# Nanobody substitutions against a DUF600 family protein

The target is a DUF600 family protein from Anaeromicropila populeti.

Target sequence: MVKESRLSKFYKDIAEKVDSIIPVEWSQLAVYAEIEEKASVSFYFYSTYDSKIYECYSIPKEFGVSEEEYQSIMEDLLDLNSSMREEFIEEEEKPFTKYVFLLDSKWNYKMEFKYAKDDEESNLERVLLWEWEDFD

Starting nanobody, numbered sequentially rather than by an antibody scheme: QVQLVESGGGLVQAGGSLRLSCAASGISIEDLIMAWYRQDPGKQRALVARITTSGNINYDDSVKGRFTISRDNAKNTVHLQMNSLKPEDTAVYYCNAHDFFEQEDYWGQGTQVTVSS

A model of the two together, with the target as the first chain:
């Protein structure tokens, strides 16, 4: 069984990495990851600076962050996800194939793991239709 | 048992500087996200500056370039250097510590900053 204290360290590291590349104040963010056919990670955030929602890929253009720095952070996120999934494999538990990680401006979080052959409703649809009420 | 105590507030003329300090006891700040908030009469506390355990720093736009947050884990303290003070900076300032793992907050009692024109 993967210990919650070990998982919580991954959650904090994910949060720190995402926060490090967002150059404006934000109130809520969501990280979506898949590790099925290929590994992918994306996130979006609600900016309190201008009251807009941004997807991660727009950060270099909208805020002048270098493409090199942006790609480095995204690669670090993929490495964190791979390392976190390896904890499940090492403990001989069914490893997740997707997750949604929610974080608010007070650094309260919620992590939801999904597995192969889980509910057919897409976690991506939930992330794209984000419901902010869960963060109060 | 856990206690945060602010100091360094007071009365200062516009354009002046103050350095706020927050001393923690009963808990190590090493694993805490530290922040300064301000409260105006009749309003909710608002974030002024935050510094994470890895050193990520965020500032409210109104204080960028004028205020600097720092942490000293060895002394278990957090500071807010307030330069180029304006009358609009007049408020009660609170130290906050957020425990990411327990999802809990600790608050100080606040220190008054008053900036005269």
């Amino acid at each position: 069984m993967v210990k919650e204290s070990r998982l919580s360290k991954f959650y904090k590291d994910i949060a720190e990495k995402v926060d490090s590349i967002i150059p404006v104040e934000w109130s809520q963010l969501a990280v979506y990851a898949e590790i099925e056919e290929k590994a992918s990670v994306s996130f979006y955030f609600y900016s309190t600076y201008d009251s807009k929602i941004y997807e991660c890929y727009s950060i270099p253009k909208e805020f002048g962050v270098s493409e090199e720095e942006y790609q480095s952070i995204m690669e670090d996120l993929l490495d964190l996800n791979s390392s976190m999934r390896e904890e499940f494999i090492e403990e001989e538990e069914k490893p997740f194939t997707k997750y949604v990680f929610l974080l608010d401006s007070k650094w309260n979080y919620k992590m939801e793991f999904k597995y192969a052959k889980d509910d057919e409703e897409s976690n991506l649809e939930r992330v794209l239709l984000w419901e902010w009420e869960d963060f109060d | 048992q856990v206690q945060l105590v602010e100091s360094g507030g007071g009365l200062v003329q516009a354009g002046g500087s103050l350095r706020l300090s927050c001393a923690a006891s009963g808990i190590s700040i090493e694993d805490l996200i530290m922040a300064w908030y301000r409260q105006d009469p009749g309003k909710q506390r608002a974030l002024v500056a935050r510094i994470t355990t890895s050193g990520n720093i965020n500032y409210d736009d109104s204080v960028k370039g004028r205020f600097t947050i720092s942490r000293d884990n060895a002394k278990n303290t957090v500071h807010l250097q307030m330069n180029s003070l304006k009358p609009e900076d007049t408020a009660v300032y609170y130290c906050n510590a957020h425990d990411f793992f327990e999802q809990e907050d600790y608050w100080g009692q606040g220190t008054q900053v008053t900036v005269s024109s």

All structures and effects on binding are computed predictions, not measurements.

Step 1. S54Q+Y59H+F101Y leaves predicted binding about the same as for the starting design, which remains the reference. In the binder's CDR2, Ser54 hydrogen-bonds to target Glu16, whereas Gln54 lies against it and bonds through its own backbone. His59 loses the marginal contact of Tyr59 with target Glu25. In CDR3, Tyr101 covers target Ser8, Lys9 and Lys12 just as Phe101 does.

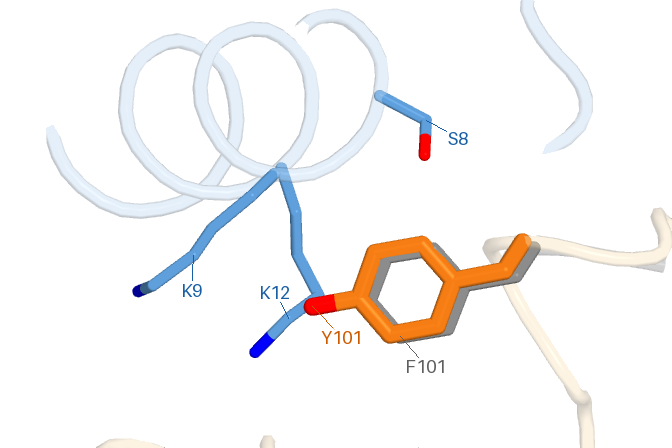
F101Y beside target Ser8, Lys9 and Lys12, with the old side chain gray, the new one orange and target residues blue. In every panel, a dashed line is a polar contact in that particular model; the text follows the consensus of the predictions, so the two can differ.

Step 2. N56S is expected to hurt and is not kept. Asn56 in CDR2 hydrogen-bonds to target Asp19 and to both the side chain and backbone of Glu16, while resting against Ser20. The shorter serine keeps only the Asp19 bond. Binder Thr52 also loses its hold on target Glu16, and binder Asp60 its backbone bond to target Glu25, suggesting a wider loosening.

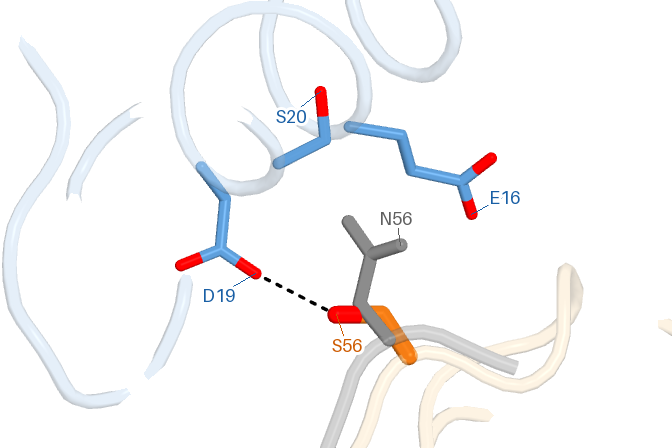
N56S with target Glu16, Asp19 and Ser20.

Step 3. H98S is predicted to be severely damaging and is dropped. His98 in CDR3 lies against target Trp107 and hydrogen-bonds to the backbone of Lys106 and Trp107. The serine variant cannot be placed reliably on the target, so its contacts are unknown. A small hydroxyl side chain probably cannot replace a ring against the tryptophan.

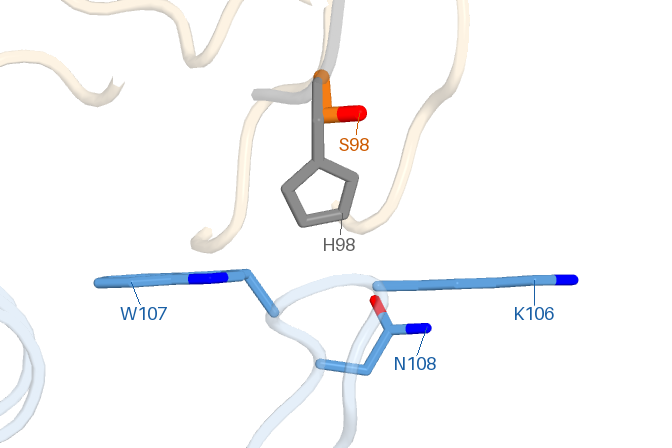
H98S, overlaid on the reference pose, with target Lys106, Trp107 and Asn108.

Step 4. N58I is favored by the calculation and gives a new reference. Asn58 in CDR2 only grazes target Asp19, while Ile58 settles against Glu25, plausibly along the nonpolar part of that residue. Binder Arg50 gives up its contacts with target Ser105 and Trp107 and forms a salt bridge with Asp19. Binder Thr53 gains packing with target Lys12, and binder Gln103 bonds to the target Trp107 backbone, although the Asp60 bond to target Glu25 is lost. The benefit may come from both the isoleucine and this rearrangement.

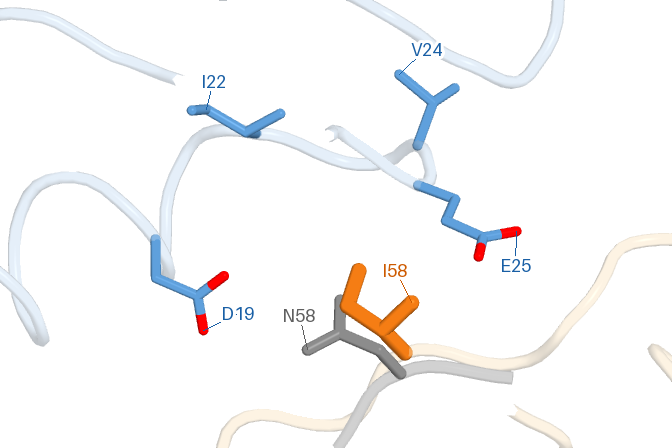
N58I with target Asp19, Ile22, Val24 and Glu25.

Step 5. With N56P, predicted affinity decreases sharply, and the N58I design stays the reference. No dependable binding arrangement emerges. Proline cannot supply the hydrogen bonds that Asn56 makes to target Glu16 and Asp19, and its ring restricts the backbone, which may distort CDR2.

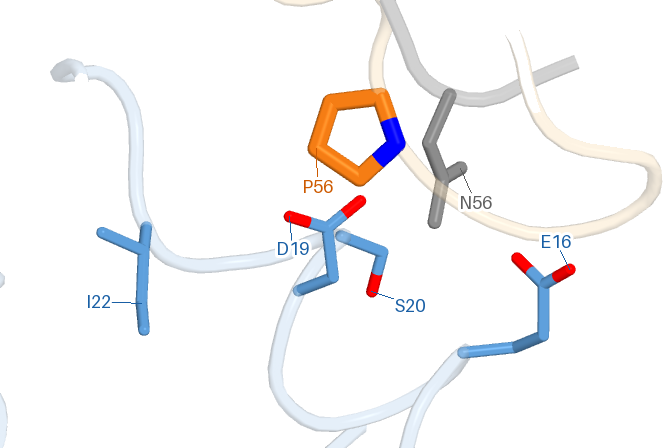
N56P, overlaid on the reference pose, with target Glu16, Asp19, Ser20 and Ile22.

Step 6. S54P+N56G+I58T is strongly disfavored by the calculation and is discarded. Pro54 makes more contact with target Glu16 than Ser54 does in this reference. However, Gly56 retains none of the asparagine's contacts, and the smaller, more polar Thr58 hardly reaches target Glu25. The Arg50 salt bridge to target Asp19 and the Thr52 contacts with target Glu16 disappear, while Gln103 gains a bond to the target Tyr109 backbone. CDR2 appears to lose much of its grip, but no single substitution can be blamed.

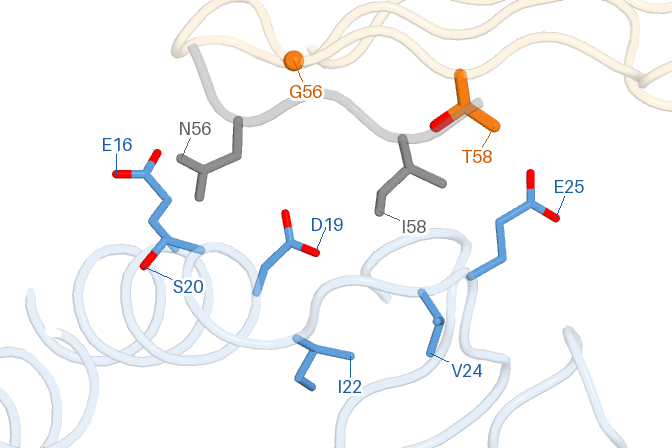
N56G and I58T with target Glu16, Asp19, Ser20, Ile22, Val24 and Glu25.

Step 7. Predicted binding is much weaker with F100E, which is not retained. Phe100 in CDR3 sits among target Tyr11, Lys12, Trp107 and Tyr109, and the variant has no well-defined position on the target. Glutamate removes a broad nonpolar surface and would bring a charge into a largely aromatic pocket, a cost that nearby Lys12 apparently does not offset.

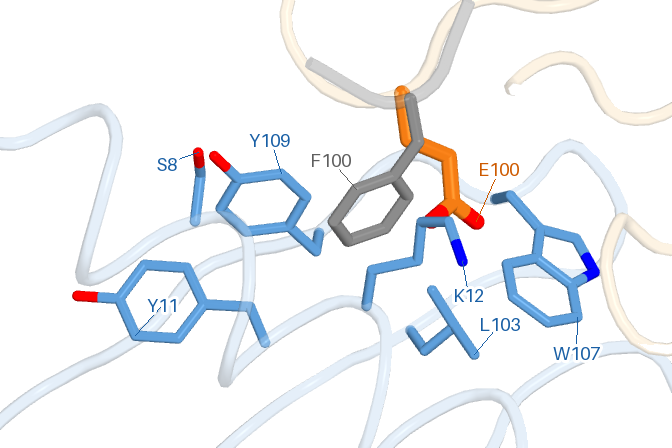
F100E, overlaid on the reference pose, with target Ser8, Tyr11, Lys12, Leu103, Trp107 and Tyr109.

Step 8. H98F is expected to help, and the reference now carries N58I+H98F. Phe98 keeps the contact with target Trp107 but cannot form the histidine's hydrogen bonds to the target backbone. Together with the serine result, this suggests that a ring against the tryptophan matters more than those bonds. Binder Ile58 and Phe100 extend their contacts to target Val24 and Ala15, respectively, and the Ser54 backbone bonds to target Glu16. Binder Asn56 loses its bonds to the target Glu16 and Asp19 side chains.

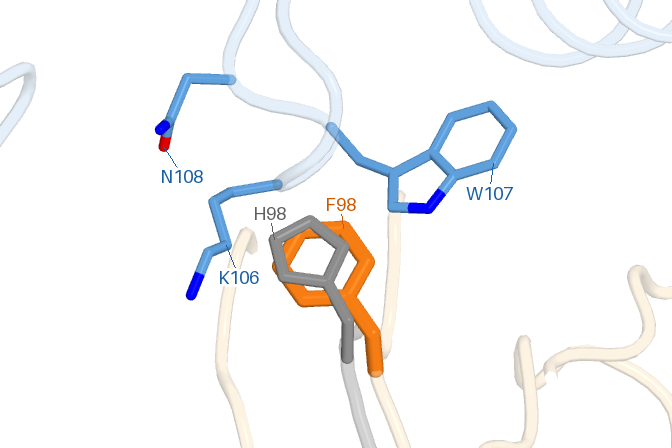
H98F with target Lys106, Trp107 and Asn108.

Step 9. S28T makes no appreciable difference to predicted affinity and is not adopted. Neither serine nor threonine at this CDR1 position makes lasting contact with the target, so the added methyl group presumably has nothing to engage.

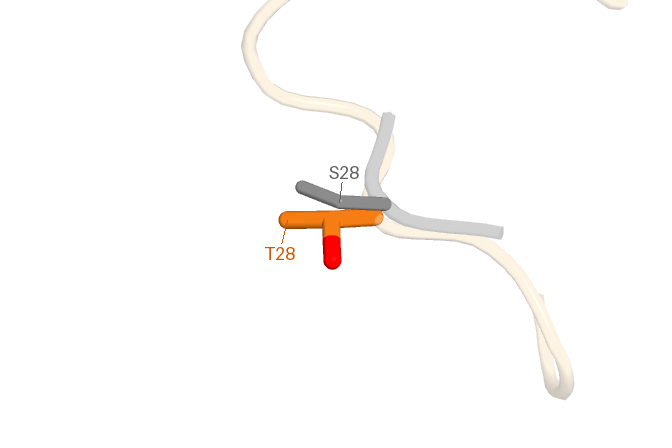
S28T, with no target residue near enough to be drawn.

Step 10. I33F+N56Y+Q103F is predicted to be highly damaging, so the reference stands. In the reference, Ile33 in CDR1 touches target Trp107, and Asn56 bonds to the target Glu16 backbone beside Ser20. Gln103 in CDR3 bonds to the target Trp107 backbone and lies against Tyr109. The variant's placement is too uncertain to give new contacts. The bulky rings may crowd the interface or cost polar bonds, but their effects cannot be separated.

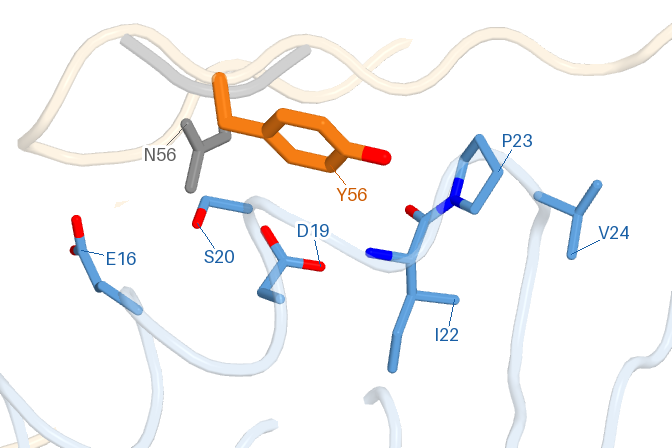
N56Y, overlaid on the reference pose, with target Glu16, Asp19, Ser20, Ile22, Pro23 and Val24.

Step 11. S54L is predicted to be tolerated, with no clear gain, and the reference is unchanged. Leu54 keeps the backbone hydrogen bond to target Glu16 and replaces the serine's side-chain bond with packing. Binder Thr53 shifts its packing from target Lys12 to Glu16. The exchange seems roughly even, implying that the serine hydroxyl is dispensable.

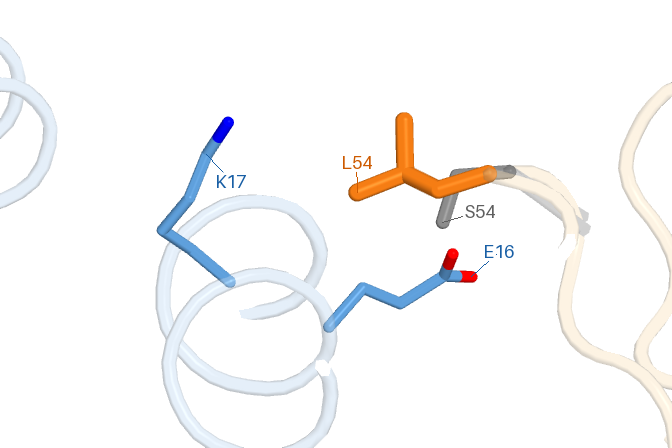
S54L with target Glu16 and Lys17.

Step 12. Predicted affinity falls steeply with T52R+I58V+F100Y, and the set is rejected. No reliable complex is obtained. Thr52 in CDR2 fits against target Glu16 and Trp107 and hydrogen-bonds to the glutamate, so arginine may be too long despite its complementary charge. Val58 offers less surface to target Val24 and Glu25, and Tyr100 would add a hydroxyl to the aromatic pocket. Any of these could contribute.

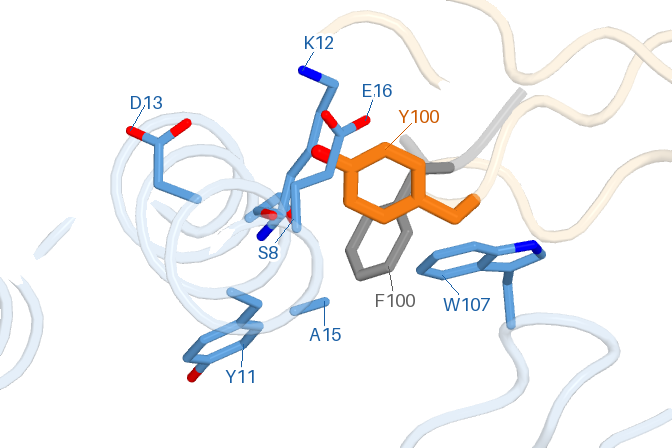
F100Y, overlaid on the reference pose, with target Ser8, Tyr11, Lys12, Asp13, Ala15, Glu16 and Trp107.

Step 13. I58V+F100L+F101K is expected to hurt greatly and is also set aside. The variant again lacks a trustworthy position on the target. Val58 and Leu100 both shrink side chains that make nonpolar contacts, and Lys101 would put a positive charge beside target Lys9 and Lys12. I58V is shared with the previous step but is never tested alone, so its role is unresolved.

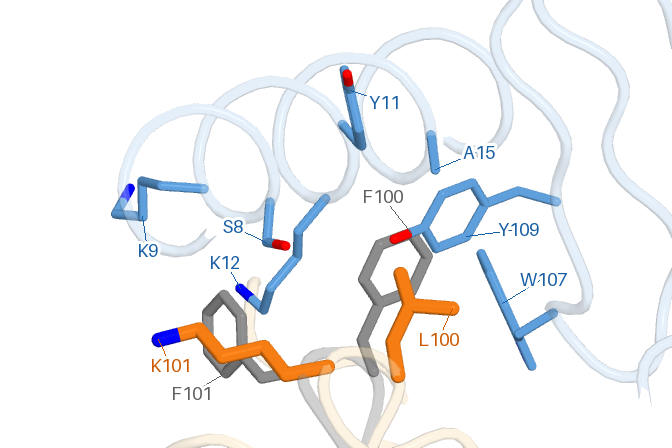
F100L and F101K, overlaid on the reference pose, with target Ser8, Lys9, Tyr11, Lys12, Ala15, Trp107 and Tyr109.

Step 14. S54L+N56S+F101V is predicted to be advantageous, and all three substitutions join the reference. Leu54 lies along target Glu16 and Lys17 and keeps its backbone bond. Ser56 stays against target Ser20 but loses the bond to the Glu16 backbone, while Val101 touches the same target residues as Phe101. Binder Ile33 and Thr53 gain packing with target Glu16, Thr53 loses it with Lys12, and binder Phe100 now reaches target Leu103.

The gain belongs to the combination, since S54L alone is neutral and N56S alone is disfavored in the starting design. Serine may cost less here because Asn56 has already lost its bonds to the acidic side chains in step 8.

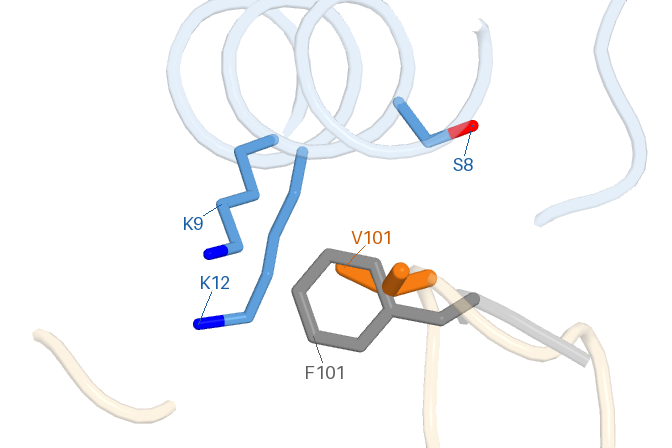
F101V with target Ser8, Lys9 and Lys12.

Step 15. L54K makes predicted binding weaker, and Leu54 is retained. Lys54 preserves the backbone bond to target Glu16 but loses the packing with Glu16 and Lys17, and it forms no salt bridge. Binder Ile33 loses contact with target Glu16 and Thr52 loses its hydrogen bond to it, while the binder Asp31 backbone gains a bond to target Lys12. Repulsion from target Lys17 may contribute, consistent with uncharged serine, glutamine and leucine being accommodated.

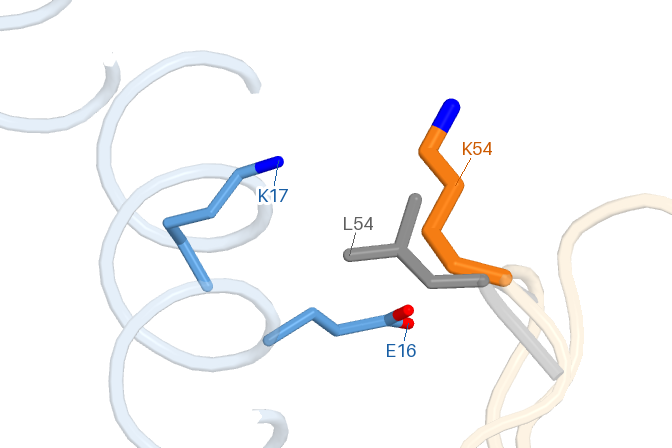
L54K with target Glu16 and Lys17.

The best design overall comes from step 14 and carries S54L+N56S+N58I+H98F+F101V. Its interface is modelled with confidence, and its predicted binding is much stronger than that of the starting nanobody.

Final sequence: QVQLVESGGGLVQAGGSLRLSCAASGISIEDLIMAWYRQDPGKQRALVARITTLGSIIYDDSVKGRFTISRDNAKNTVHLQMNSLKPEDTAVYYCNAFDFVEQEDYWGQGTQVTVSS

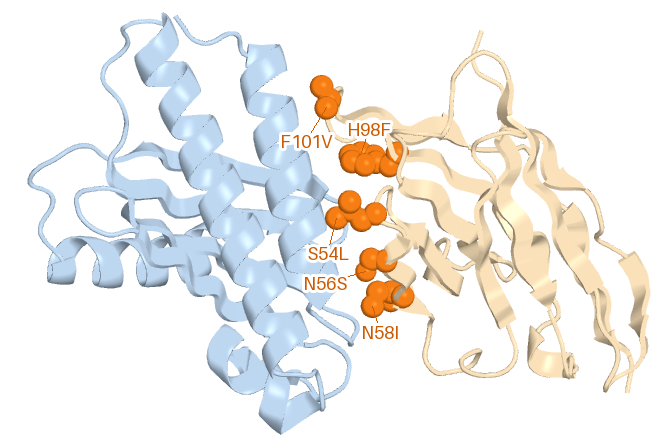
The final complex, with the target pale blue, the binder pale orange and side chains that differ from the start as orange spheres.

For this target, the predictions favor aromatic CDR3 side chains around its Trp107. Binder Phe98 lies against that ring, supported by Ile33 and Gln103, and Phe100 fills the pocket formed by target Tyr11, Lys12, Ala15, Leu103, Trp107 and Tyr109. Serine at 98 and glutamate at 100 are strongly disfavored, while tyrosine and leucine at 100 appear only in disfavored combinations. Binder position 101 accommodates phenylalanine, tyrosine or valine, at least in the combinations tried.

In CDR2, the predictions favor hydrogen bonds from Thr52 and Thr53 to target Glu16, a salt bridge from Arg50 to target Asp19, and the nonpolar Ile58 against target Val24 and Glu25. Position 54 is best left uncharged, and position 56 suits asparagine or, depending on its surroundings, serine. Lysine at 54 and proline at 56 are predicted liabilities, and the combinations that place bulky residues at 33, 52, 56 or 103 warrant caution.